Researcher: The target is a bacterial lactoylglutathione lyase: MIDHVSIKVSDLEESRKFYEKAFESLDYKIDFGELGVFWAFDVKKGLFEIIQANKDEEVMPIHVAFRVNSKRLVDSFYRSAIEAGGKDNGKPEPCPEYTKTYYAGFVFDPDGHNIEVMMD

The starting antibody Fv, with heavy chain (HC) and light chain (LC), is: VH: DVQLQESGPGLVKPSQSLSLTCSVTGYSITSRRVVNWIRQFPGNKLEWMGYITYRGETAYNPSLKNRVSITRDTSKNQFFLKLNSVTAEDTARYYCTRFDGTTLYWGQGTLVTVSA VL: DIVMTQSQKFMSTSVGDRVSITCKASQNVKSSVAWYQQKPGQSPKLLIYSADTRQTGVPDRFTGSGSGTDFTLTINNMKSEDLADYFCQQVTNSPSTFGAGTKLELK

Folding the sequences together gives this model.
Amino acid sequence: MIDHVSIKVSDLEESRKFYEKAFESLDYKIDFGELGVFWAFDVKKGLFEIIQANKDEEVMPIHVAFRVNSKRLVDSFYRSAIEAGGKDNGKPEPCPEYTKTYYAGFVFDPDGHNIEVMMD
Amino acid sequence: DVQLQESGPGLVKPSQSLSLTCSVTGYSITSRRVVNWIRQFPGNKLEWMGYITYRGETAYNPSLKNRVSITRDTSKNQFFLKLNSVTAEDTARYYCTRFDGTTLYWGQGTLVTVSA
Amino acid sequence: DIVMTQSQKFMSTSVGDRVSITCKASQNVKSSVAWYQQKPGQSPKLLIYSADTRQTGVPDRFTGSGSGTDFTLTINNMKSEDLADYFCQQVTNSPSTFGAGTKLELK
């Protein structure tokens, strides 16, 4: 079980606004943090942390997938993330090449991190 | 509700260390929180001193030249600030703060005067 | 370190006025600016973060604006309880730094 994951972001307050909006339908909210340093979202089964990258630090895109229990939540996440300024990386649809019941949507965050919400 | 209260000696002699305690009620300090120390000089200038995370990780203002350390005691729900080799320029009101995801809480602050 | 400059140390105002307090950063801080209110004998209170986002419980008459190097806190329909010191803070990089403050006074 992963307790928490931390990703670097280039502009902490921009990413905070993105994730607050994108995560609204999942009820993933900031649990704690520090202005200019980091924000920790309670993602129900652990923490998802966004951390301000140093001025000279290049942010390398990574992939994170969040498991939910309905297609409606996948659809709602995707819509909210696009409305928050995320870039499409895969509209919600079945992905039978992964598993027979897999359903997922994918959005790039402001730094190009590939954020997936899925159910199966 | 969460409350923070700073305490410690109000008067410290030059070249000695000041030691302050931030006592927290309303949550355990082992819960997923960050505590900052910020000071306010005569004339109202504010300076961030450093923080400690719930995992015990610290960061400090480089202007304090490694004179500062921040620690915690989870059994007492307390955070500590130590500032070494003080001068009169360290006279200030010292605050601890924390953010709960919606609100930034400040303690009342404790005045520390550095004087011979 | 990034210097945050609040060029007016004092501002005279009246109840009901629109008041604008400015803050200039010595380099680009994007939108990573916070604003604080401090009343006499009290601790600072966060009003605005991310340049324009109100903290929960802050009245709508407080608005923040700006990006890059120039930032403004605006109080619409100023009330007597708004007489205080106001500070900006950049939170882009460590160490975070504060402006010297602007004190609102009655005319």

Where do they meet?

Modeller: With each chain numbered sequentially, the HC faces target D31 to W39 and nearby H4, L47 and E49. The LC faces D11, the helix bearing E13, R16 and K17, and loop residues L35 and G36. All structures and binding effects here are computed, not measured.

Researcher: What about Y to R at HC position 54, with S to Y at LC 32?

Modeller: Y54 packs on target F32 and hydrogen-bonds to E49; S32 grazes D11 and E13. The predicted effect is strongly negative. No reliable complex emerges, so the cause is unclear.

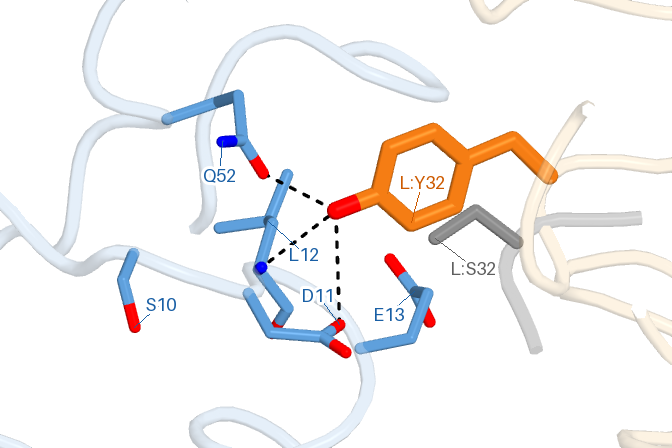
LC S to Y at 32 near target D11 and E13, with the old side chain gray, the new orange and target residues blue. Each close-up shows one of several predicted models, with close polar atoms joined by dashes; only those that persist from model to model count as bonds in the text.

Researcher: And S to G at LC 32, with T to E at LC 92?

Modeller: T92, like S32, is marginal, just reaching target Q52. This step is predicted to be neutral and is not kept. Neither replacement holds a contact, suggesting the originals contribute little.

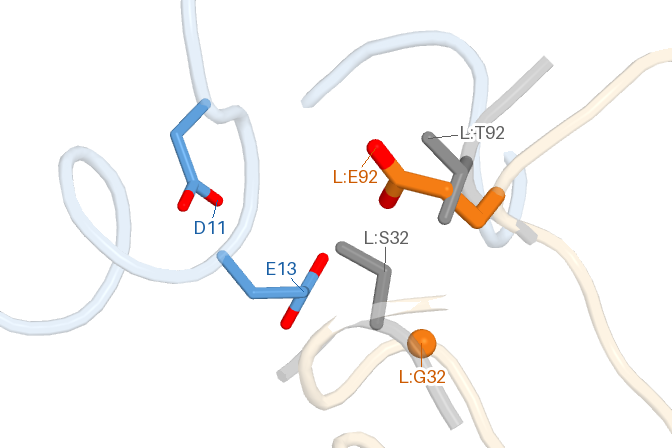
LC T to E at 92 and S to G at 32, with target D11 and E13.

Researcher: Suppose the HC takes R to K at 32, Y to S at 51 and F to A at 99?

Modeller: R32 pairs with target D31 and lies against F32 and L47; Y51 touches V37; F99 covers G33 and W39. Predicted affinity is far lower. The binding mode becomes uncertain, plausibly because so much packing surface disappears.

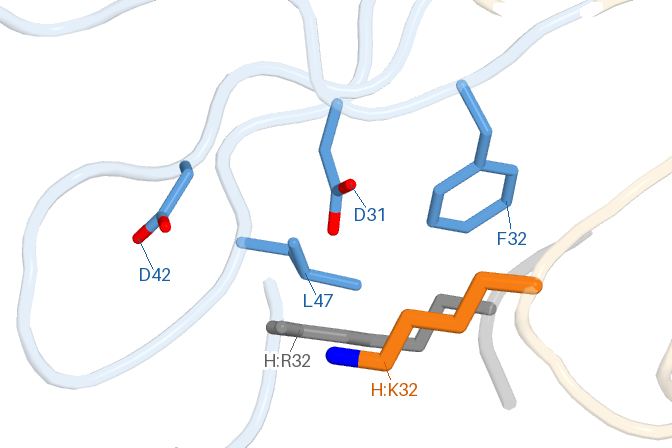
HC R to K at 32, with target D31, F32 and L47.

Researcher: How about F to N at HC 99, S to M at LC 50 and V to K at LC 91?

Modeller: Besides F99's packing, these positions supply S50's hydrogen bond to target E13 and V91's contact with L35 and G36. The step is predicted to be highly deleterious. The model cannot place the antibody reliably; polar groups may suit the nonpolar patch poorly.

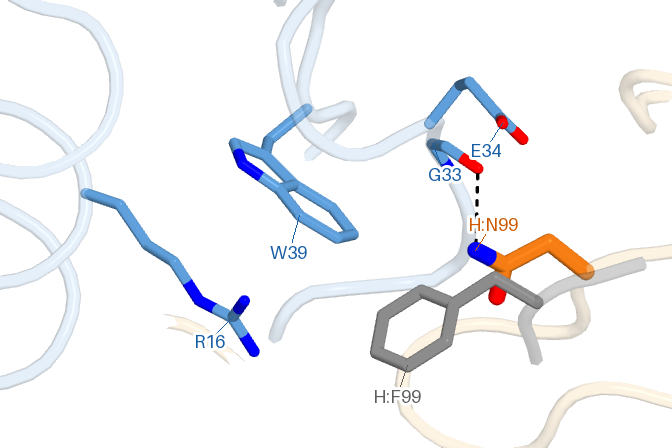
HC F to N at 99, with target G33 and W39.

Researcher: Take L to W at HC 104, Q to L at LC 89 and V to N at LC 91.

Modeller: L104 makes no lasting contact, Q89 brushes target L35, and V91 rests on that loop. Predicted affinity is lower. Without a dependable structure, no substitution can be singled out.

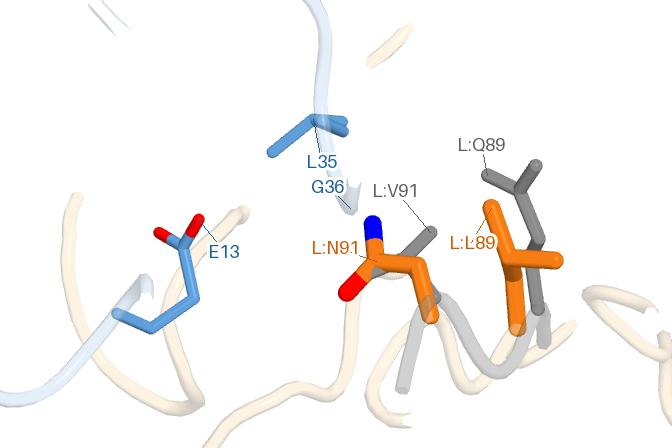
LC V to N at 91 and Q to L at 89, with target L35 and G36.

Researcher: What of S to F at LC 32, with V to T at LC 91?

Modeller: S32 skims target D11 and E13, while V91 sits against L35 and G36. The predicted effect is positive, and this becomes the working design. LC F32 packs on L12, E13, G36 and Q52, probably filling space serine leaves empty. T91, shaped like valine, retains L35 and makes a backbone hydrogen bond with G36.

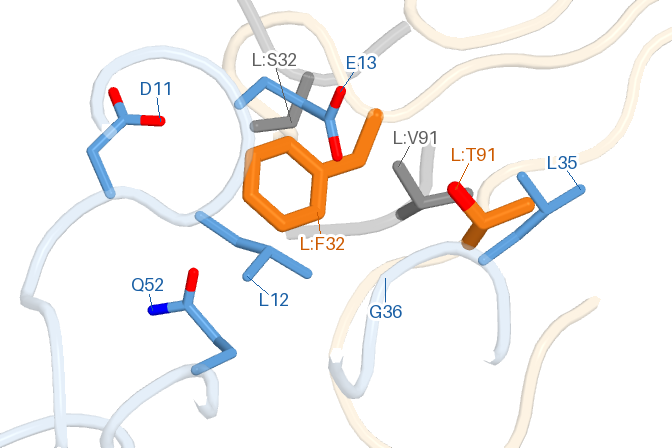
LC S to F at 32 and V to T at 91, with target L12, E13, L35 and G36.

Researcher: Next, S to K at LC 50 and T to L at LC 91?

Modeller: S50 bonds to target E13, and T91 holds the L35 loop. Predicted affinity falls steeply, so the working design stands. No trustworthy arrangement appears; longer side chains may crowd these spots.

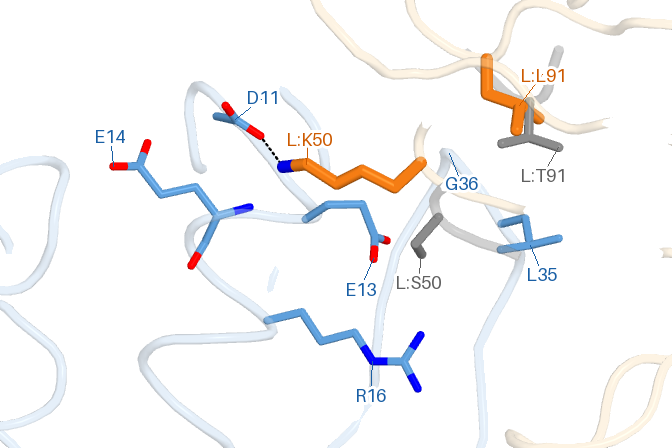
LC S to K at 50 and T to L at 91, with target E13, R16 and L35.

Researcher: And T to N at HC 30, with F to M at HC 99?

Modeller: T30 has no stable contact, and F99 now leans on target W39. Predicted affinity is much higher, and both substitutions carry forward. M99 reaches L35 as well as W39, while N30 grazes D31. HC R33 gains packing on D31 and F32 and a hydrogen bond to D31's backbone. Flexible methionine may fit better than a rigid ring, though its share is not isolated.

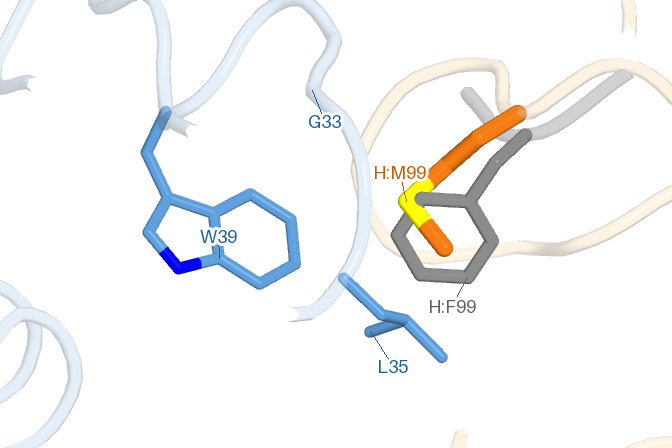
HC F to M at 99, with target L35 and W39.

Researcher: What happens with N to Y at HC 36 and K to R at LC 30?

Modeller: N36 hydrogen-bonds to target E34, and K30 to the backbone of S10. The predicted effect is sharply negative. R30 preserves its bond, but Y36 merely packs on E34, and HC R33's hold on D31 loosens. Bulk at 36 is a plausible cause.

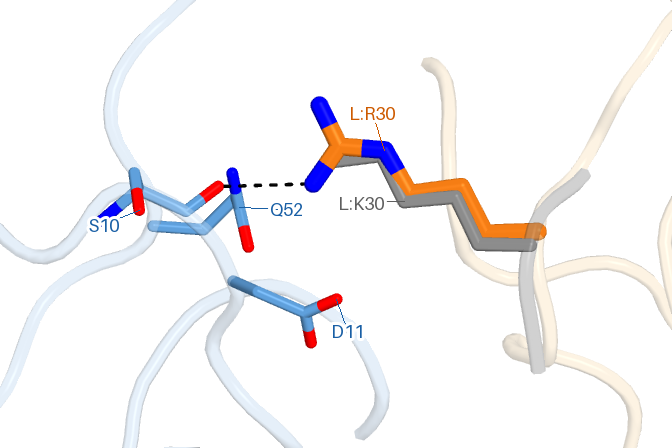
LC K to R at 30, with target S10 and D11.

Researcher: Consider R to K at HC 32 and N to H at HC 36.

Modeller: R32 now pairs with target D3 and touches L47; N36 bonds to E34. This is predicted to be strongly deleterious. The salt bridge and hydrogen bond survive, but HC R33 loses contacts with D31, and Y51 with E34, perhaps because neighbouring residues shift.

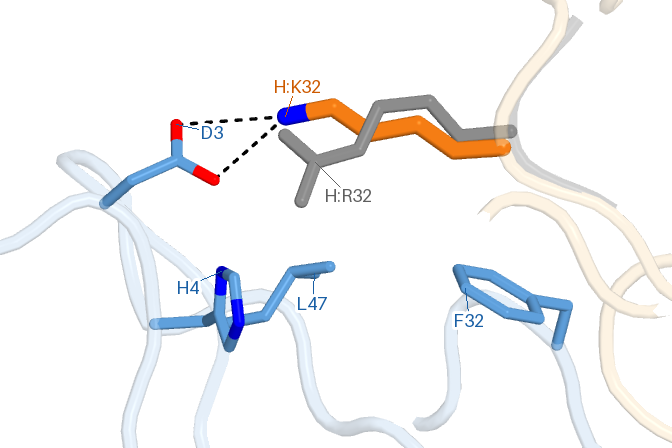
HC R to K at 32, with target D3, F32 and L47.

Researcher: How do V to L at HC 34 and Y to R at HC 51 fare?

Modeller: V34 packs on target E34 and F38, and Y51 on E34 and V37. Predicted affinity is far lower. L34 keeps its contacts and R51 forms a salt bridge with E34, but V37 packing and N36's hydrogen bond vanish. HC D100 also nears target D31, which probably adds repulsion.

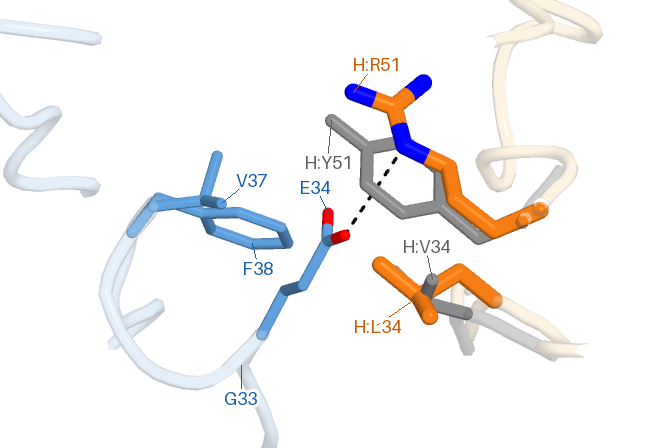
HC V to L at 34 and Y to R at 51, with target E34, V37 and F38.

Researcher: What about S to P at HC 31, S to T at LC 31 and T to R at LC 92?

Modeller: Only LC S31 touches the target, faintly, at E13. The step is predicted to be beneficial and gives the new working design. The replacements add no contacts, but LC K30 trades its S10 bond for a D11 salt bridge, and HC M99 reaches G33. The benefit may be indirect, through loop shape.

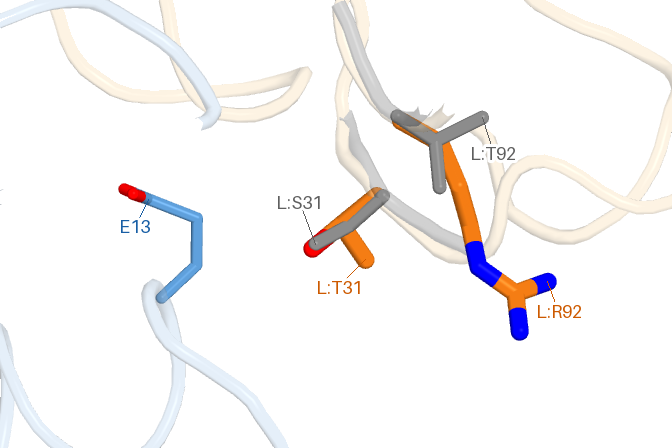
LC S to T at 31 and T to R at 92, with target E13.

Researcher: Then R to Y at HC 55, T to V at LC 91 and N to E at LC 93?

Modeller: R55 bonds to target H4 and S6 and pairs with E49; T91 touches L35; N93 has no partner. The predicted effect is neutral, leaving the working design unchanged. Y55 disengages, while V91 packs on L35 and G36, and E93 pairs with target K55. Gains and losses may cancel.

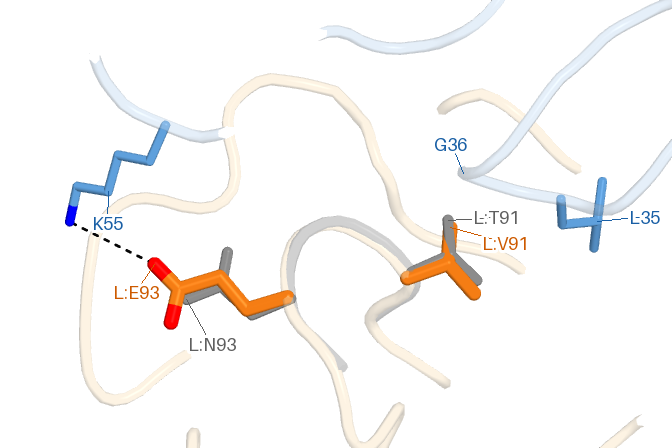
LC T to V at 91 and N to E at 93, with target L35, G36 and K55.

Researcher: And Y to N at HC 51, with S to W at LC 50?

Modeller: Y51 lies against target E34 and V37; S50 hydrogen-bonds to E13 and R16. Predicted affinity drops heavily. W50 packs on E13, R16 and W39, but N51 hardly reaches E34, and LC D52 loses its salt bridge with K17. The bulky ring may displace its neighbours.

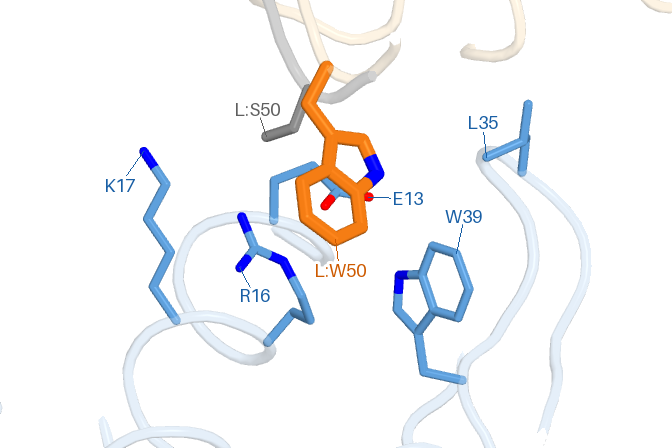
LC S to W at 50, with target E13, R16 and W39.

Researcher: Take N to K at HC 36, Y to L at HC 54 and A to V at LC 34.

Modeller: N36 bonds to target E34, Y54 engages F32 and E49, and A34 brushes L35. The predicted effect is negative. K36 pairs with E34 and LC V34 packs on L35, but L54 loses contact and HC R55 releases H4. Those losses probably outweigh the gains.

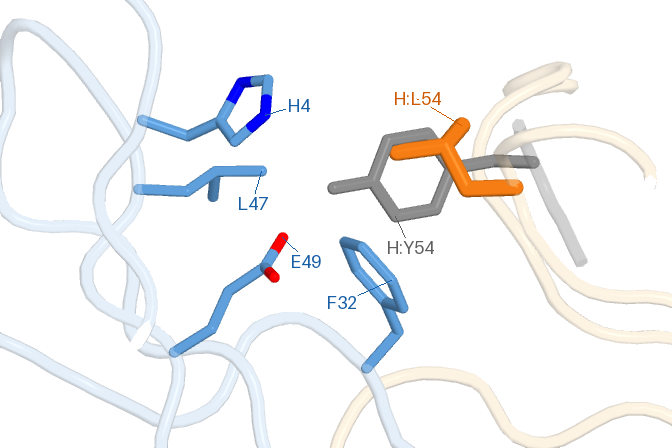
HC Y to L at 54, with target F32 and E49.

Researcher: Which design comes out best?

Modeller: The one carrying HC N30, P31 and M99 with LC T31, F32, T91 and R92. Its interface is confidently modelled, and its predicted affinity is far higher than at the start. Its sequence is: VH: DVQLQESGPGLVKPSQSLSLTCSVTGYSINPRRVVNWIRQFPGNKLEWMGYITYRGETAYNPSLKNRVSITRDTSKNQFFLKLNSVTAEDTARYYCTRMDGTTLYWGQGTLVTVSA VL: DIVMTQSQKFMSTSVGDRVSITCKASQNVKTFVAWYQQKPGQSPKLLIYSADTRQTGVPDRFTGSGSGTDFTLTINNMKSEDLADYFCQQTRNSPSTFGAGTKLELK

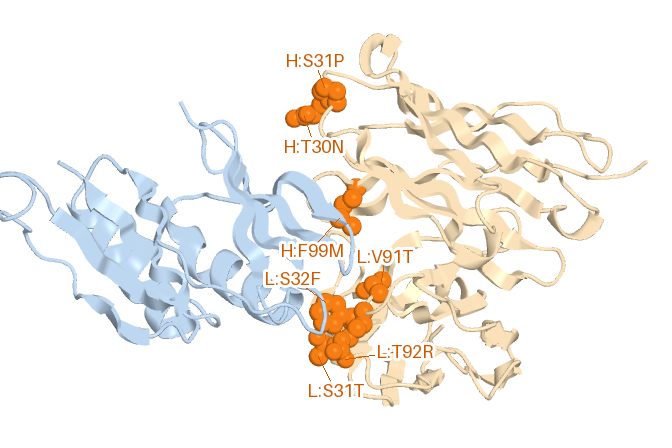
The final complex, target pale blue and binder pale orange, with changed side chains as orange spheres.

Researcher: What does this target want from a binder?

Modeller: The predictions favor close packing around target L35 and W39, with methionine at HC 99 and compact threonine or valine at LC 91, plus phenylalanine at LC 32 against L12 and E13. They favor tyrosines at HC 51 and 54 for target V37 and F32, and small hydrogen-bonding residues at HC 36 and LC 50 for E34 and E13. Opposite charges complete the site: HC R32, R33 and R55 meet D3, D31 and E49, while LC K30 and D52 meet D11 and K17, though R55 seems replaceable alongside other changes.

They disfavor enlarging HC 36 or LC 50, or removing those tyrosines, even for a new salt bridge. Because substitutions come in groups, each preference remains an inference.